Designing a minibinder against a CHAP domain-containing protein from a Pseudomonadota bacterium

Target: MRHPVPILIWMAVLATAACSSPSLEQSIKSPPPAWSADTARASTGKAVRQPRPNPRIVKGSPGLQCVPYTRVQSGIPIRGDAWTWWSKAKGKYRRSGRPAVGSVLVIGKTRKNKYGHLAVVTRIVNDREIIVNHANWLNKGRIHLDTPVRDVSSRNDWSAVKFWYTPGNVLGKSTYPVSGFIYPKRTVANSG

Starting binder: QDEDEAEIIQYAVMMVLALDRAIDKAERRGNGEAVEEFERYLEAFLEEFAEYLRRRRRRRRRQ

Backbone model:
Amino acid sequence: MRHPVPILIWMAVLATAACSSPSLEQSIKSPPPAWSADTARASTGKAVRQPRPNPRIVKGSPGLQCVPYTRVQSGIPIRGDAWTWWSKAKGKYRRSGRPAVGSVLVIGKTRKNKYGHLAVVTRIVNDREIIVNHANWLNKGRIHLDTPVRDVSSRNDWSAVKFWYTPGNVLGKSTYPVSGFIYPKRTVANSG
Amino acid sequence: QDEDEAEIIQYAVMMVLALDRAIDKAERRGNGEAVEEFERYLEAFLEEFAEYLRRRRRRRRRQ
């Protein structure tokens, strides 16, 4: 017996809200737009040759959650449920409505996702597309690498995104609210 | 390669969670000095490990 009731309560609550539900039913019939370097180039108007993303799911550990994964990926030591990171970062870390490599995408809580979610930006593809690494998405304890995320907000302000659904190799249909991006204290924002 | 990186990340997460527990215990005991010291260690480790992952991924991109 390792821990008293409080830790078990927290783990059960996180597991209930943060994980396991495919955000889409398996019946994704519409082919999504192709995700390619050529499409990314045309979208930005910038002549950038980028490799095609390789979204994949790898084994982590049985208890791995998005928060501890994000802490080791980003270097940001914030603790607590994913959605709380936005307010906890105020005054301690730069917060922005725009992504940068190394920044943490914060997904706000909703009635269906009470704990929110976190992902680390590893690449900027164009003005509406980034690549992230994250954990405990869809599958408990799994690490999701190289996952495309698309800004679907009407104003291109990153307030609403869709995640690539890796098992089905399609853009997911669910839209997630974005609180914003938290920048680590290093000069990621200055280089981006 | 992915499995090797995931295993390294798993150990890093375990160490961070253990430090969290030590910080929580120090906080409950009112030992503010220990809290600050453990938080400095945790932040240093996280910064160095995040940089290690970035270097590792840059090498793979150049291959």

Every structure and binding outcome below is computed rather than measured.

1. Are the binder replacements Q10V and Y52W predicted to help or hurt? Result: They help, and this mutant becomes the baseline. In helix 1, Q10 rests on the target's loop residue S61, while V10 covers both S61 and G60. A compact nonpolar side chain may fit this loop more snugly. Position 52 has no lasting contact either way, but its contribution cannot be separated out.

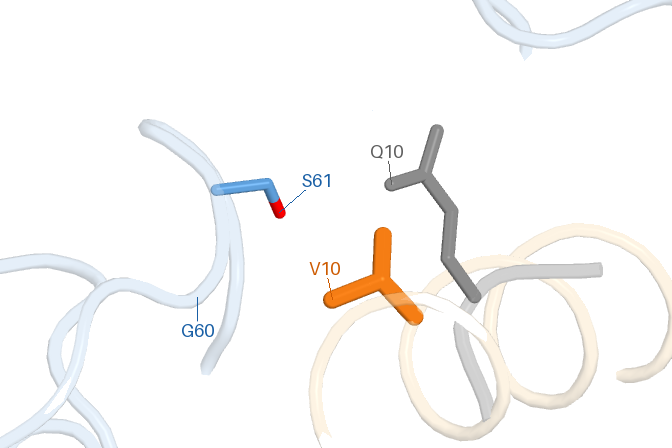
Q10V beside target G60 and S61, with the old side chain gray, the new one orange and target residues blue. Only one of the repeated predictions is pictured each time, with dashes for its possible hydrogen bonds; the text follows the consensus of the predictions, so the two can differ.

2. If we introduce L17M and A50Q, should we expect improvement? Result: No, expect a decline. Binder position 17 keeps target P68 but trades W10 for G63 and L64. In helix 2, Q50 adds hydrogen bonds to the backbone of target V72 and Q73. The binder shifts, however, and its D2 and V10 lose packing, which may outweigh the gains.

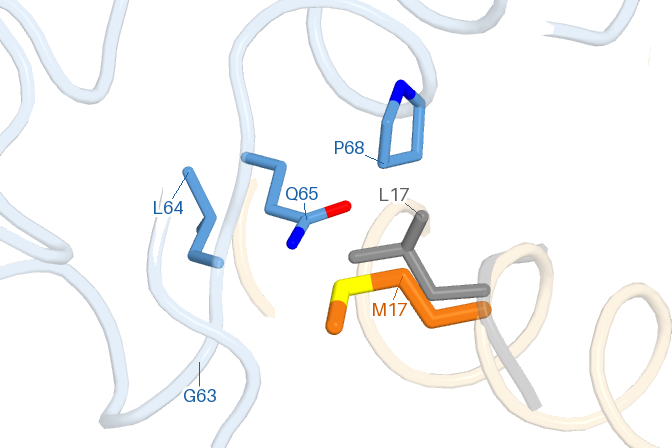
L17M beside target G63, L64, Q65 and P68.

3. Is the V10I, L17M, E37A mutant a predicted improvement on the baseline? Result: No, it is a step backward. The larger I10 leaves target S61 and reaches I143, M17 again exchanges target W10 for L64, and A37 only grazes the target. As the binder moves, D2 loses packing on target L145 and D20 on target R79. The bulkier or longer side chains may unsettle helix 1.

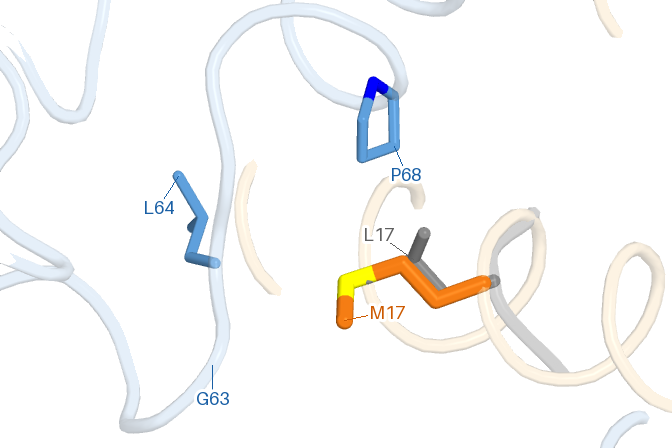
L17M beside target G63, L64 and P68.

4. Is the V10A, R21D mutant predicted to bind worse than the baseline? Result: Yes, far worse. A10 loses target G60 and hardly reaches S61, suggesting that alanine is too small here. R21D reverses a charge and removes faint contacts with target I9 and L14. Either replacement could drive the accompanying change in pose.

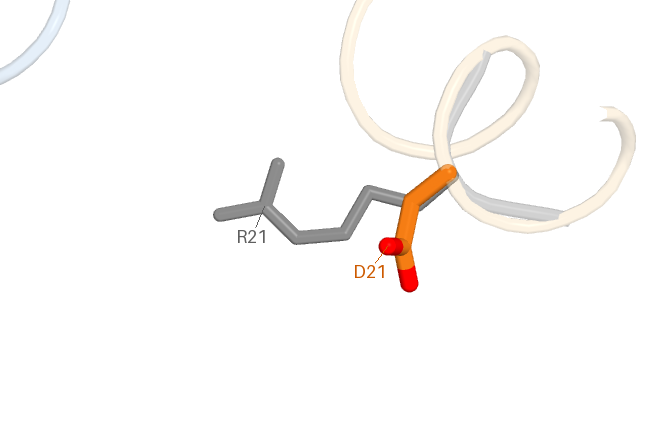
R21D, with no target residue near enough to be drawn.

5. Do D2V and D20E help or hurt predicted binding? Result: They hurt badly, and the complex cannot be placed reliably. In the baseline, D2 forms a salt bridge with target R56, and D20 with target R71 and R79. Valine removes the first charge, while glutamate keeps the second but extends its reach. Both ionic anchors may be disturbed.

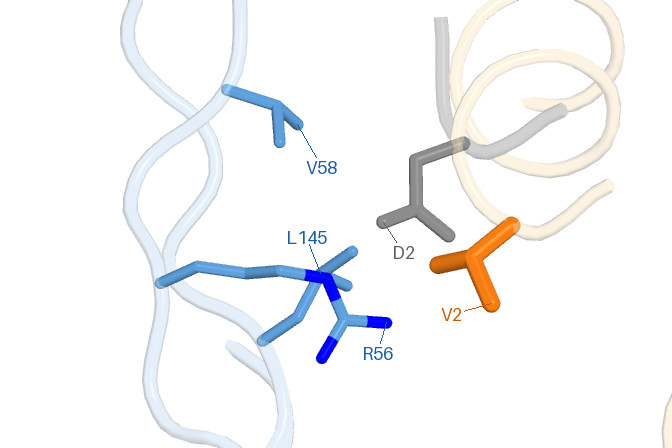
D2V beside target R56, V58 and L145.

6. With D24I and E47K, should we expect a better binder? Result: No, expect a steep decline, with no dependable pose. Isoleucine cannot keep D24's salt bridge to target R79. E47 only brushes target G75 and R186, but lysine puts a positive charge near that arginine. Both replacements plausibly suit this basic surface poorly.

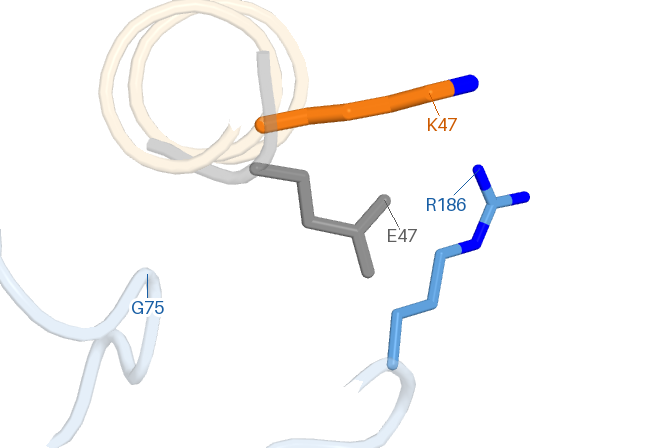
E47K beside target G75 and R186.

7. Does the A12S, V13T mutant improve on the baseline in the prediction? Result: No, it falls far behind. Binder position 12 skims target V72 either way. V13 sits against target L64, P68 and V72, whereas T13 exchanges V72 for Y69 as the binder shifts. Threonine resembles valine in shape, but its hydroxyl may be costly in this nonpolar patch.

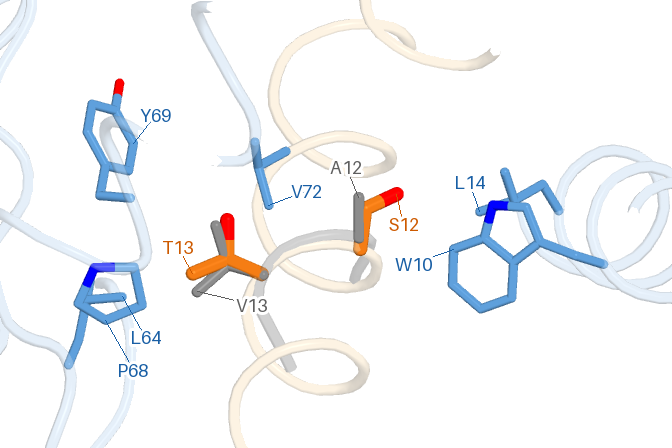
V13T and A12S near target L64, P68, Y69 and V72.

8. Is the D2T, Y11K, L46F mutant expected to bind worse? Result: Yes, much worse. T2 loses the salt bridge to target R56 and the packing on L145. Position 11 makes no steady contact either way. F46 touches the same target residues as leucine (R71, V72, G75 and P77), but the binder moves and its E43 leaves P77. The lost charge and the larger ring are both plausible causes.

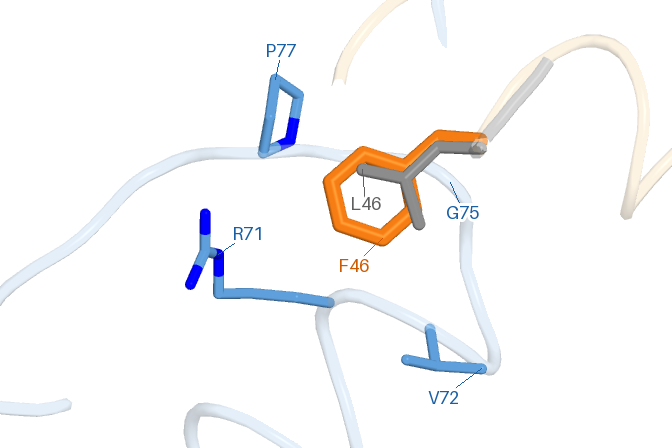
L46F beside target R71, V72, G75 and P77.

9. Are I9M and L46D predicted to help or hurt? Result: They hurt severely, leaving the binding mode uncertain. In the baseline, I9 lies against target Y69, and L46 nestles between the end of a target helix and the following loop. Burying aspartate beside target V72 and P77 probably costs more than nearby R71 can repay, though M9 may also contribute.

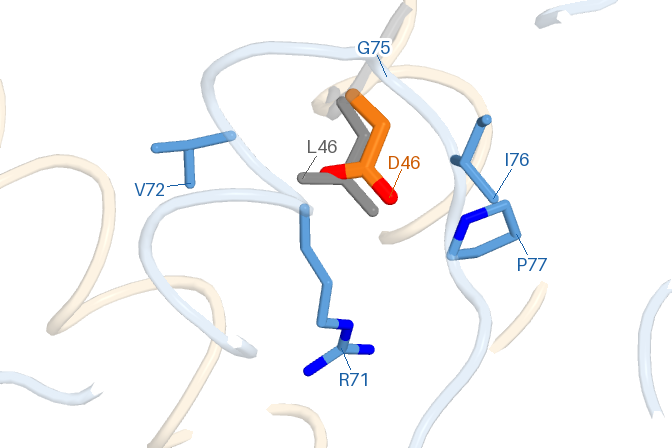
L46D beside target R71, V72, G75, I76 and P77.

10. If we make V13K, D24E and L42P, should we expect a gain? Result: No, expect a large loss, and no trustworthy pose. Lysine brings charge into V13's nonpolar site, and glutamate lengthens the partner of target R79. L42 scarcely meets target R71, but proline there could break helix 2. Any of these might be enough.

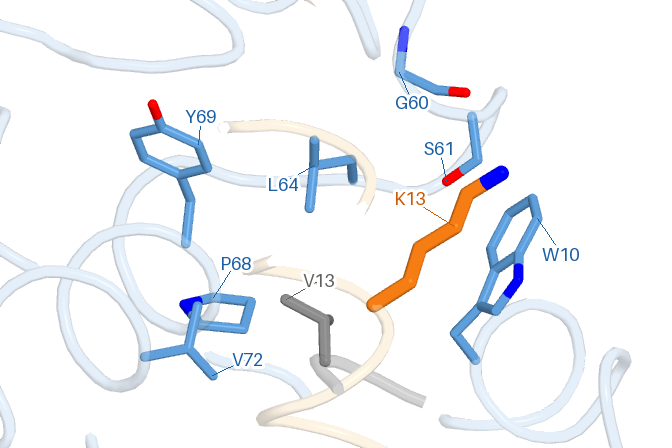
V13K near target L64, P68, Y69 and V72.

11. Is the D4V, I9T, R28A mutant predicted to improve on the baseline? Result: Yes, and it becomes the new baseline. T9 keeps isoleucine's contact with target Y69, and binder A12 now settles against target V72. Positions 4 and 28 have no steady contacts before or after. The smaller residue at 9 may let helix 1 sit closer, but the credit belongs to the three replacements jointly.

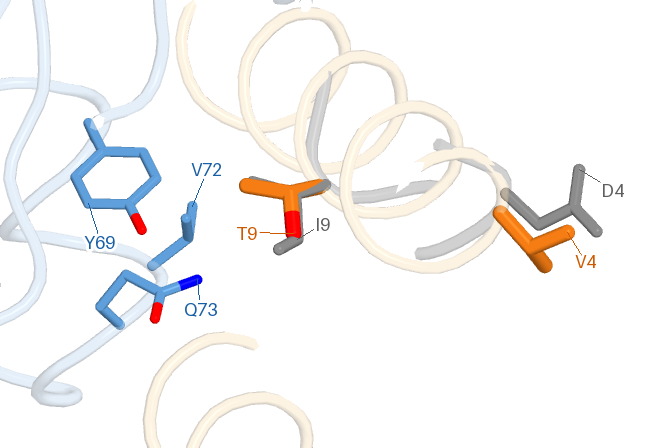
I9T and D4V, shown with target Y69, V72 and Q73.

12. Is the Q1M, A12S, A50Q mutant worse than the baseline in predicted binding? Result: Yes, it is worse. Position 1 stays clear of the target, and S12 still lies on target V72, now with a polar hydroxyl. Q50 again bonds to the target backbone but gives up S74. In the shifted pose, binder V10 loses target S61, E43 loses P77 and L46 loses R71, which may offset the new bonds.

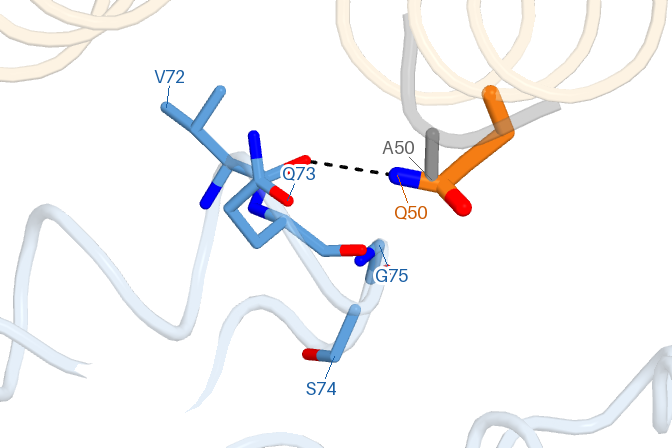
A50Q beside target V72, Q73, S74 and G75.

13. Do V35A and A50Q help or hurt in the prediction? Result: Neither, so the baseline stays. Position 35 has no steady contact. Q50 bonds to the backbone of target V72 and Q73 and keeps S74, while binder E43 and L46 again lose packing. This looks like an even trade, and suggests that the declines in mutants 2 and 12 owe something to their other replacements.

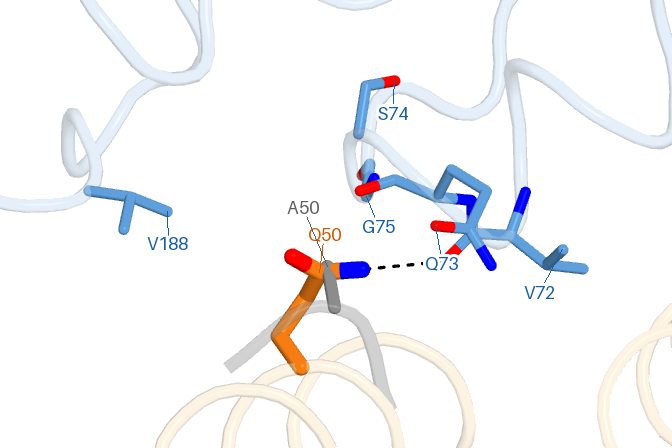
A50Q beside target V72, Q73, S74, G75 and V188.

14. If we introduce L17M and E39K, should we expect improvement? Result: No, expect a sharp decline. L17 rests on target P68, while M17 spreads onto G63, L64 and Q65 as well. The binder shifts, and D2 loses target L145 and V10 loses S61. All three M17 mutants shift and decline, so methionine may displace helix 1. K39 has no lasting contact, although its reversed charge could matter.

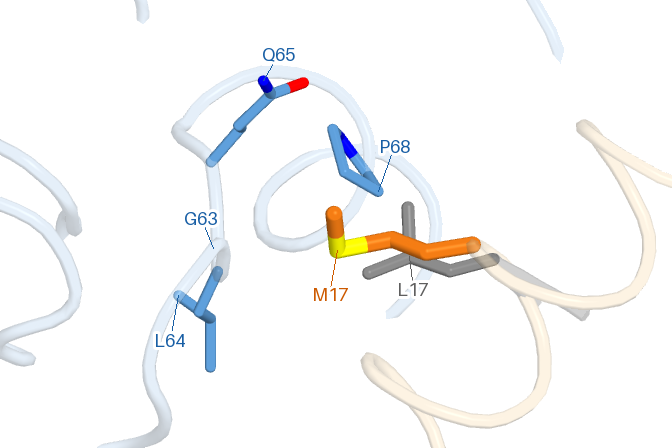
L17M beside target G63, L64, Q65 and P68.

15. Is the D2S, L17P mutant an improvement in modelled binding? Result: No, it is a long step backward. S2 offers target R56 a hydrogen bond in place of a salt bridge and no longer packs on L145. P17 loses target P68 and probably distorts helix 1. The binder also slips off target S61 and S74.

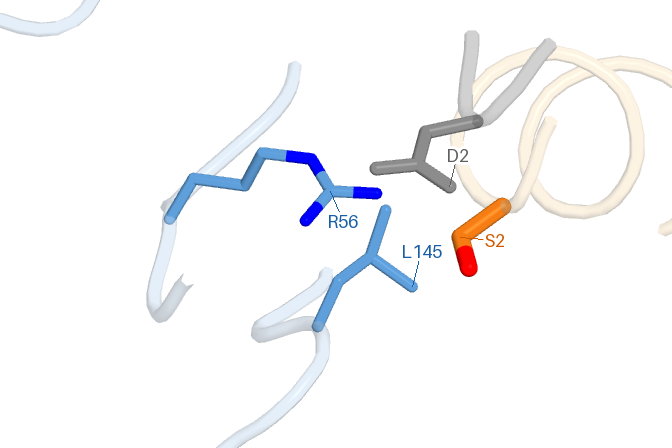
D2S beside target R56 and L145.

16. Is the L17A, L42F, E51F mutant predicted to bind worse? Result: Yes, far worse. A17 appears too short to reach target P68. F42 finds target P77, F51 finds S191, and binder E43 gains a salt bridge to target K185, but the pose changes and L46 loses target R71. These additions seem not to compensate for the lost central packing.

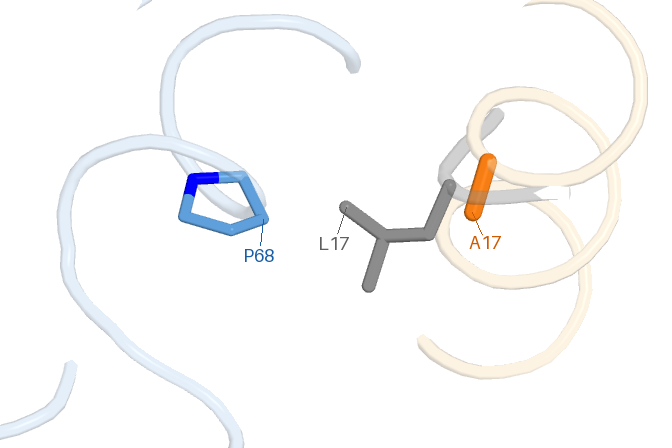
L17A beside target P68.

The best design is mutant 11, which carries Q10V, Y52W, D4V, I9T and R28A. It is predicted to bind far better than the starting binder, with a confidently modelled interface.

Final binder: QDEVEAEITVYAVMMVLALDRAIDKAEARGNGEAVEEFERYLEAFLEEFAEWLRRRRRRRRRQ

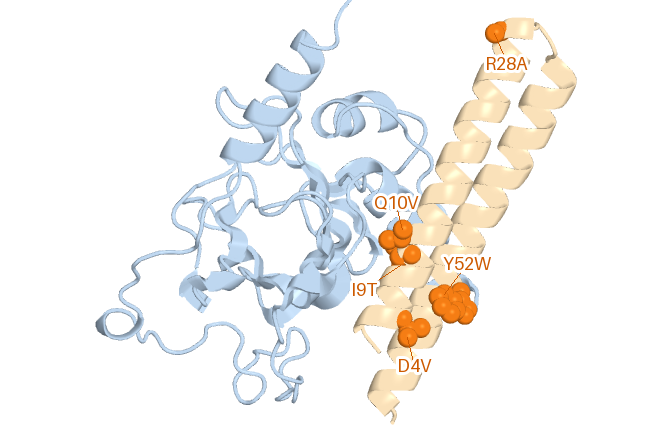
The final complex, with the target pale blue, the binder pale orange and the side chains that differ from the start as orange spheres.

The predictions favor close, mostly nonpolar packing around the target helix bearing P68, Y69 and V72. Binder helix 1 supplies valine at 10 for the G60–S61 loop, alanine at 12, valine at 13 and leucine at 17, with threonine at 9 against Y69. Helix 2 supplies L46 between target V72 and P77, supported by E43, F49, A50 and L53, while its R57 hydrogen-bonds to target Q73. They also favor keeping aspartates at binder positions 2, 20 and 24, paired with target R56, R71 and R79.

Because replacements always came in groups, the warnings are inferences. The predictions argue against altering those aspartates, putting polar or charged groups at binder positions 12, 13 or 46, resizing V10, L17 or L46, and placing proline in either helix. Extra contacts are no reliable gain when the binder must shift to make them.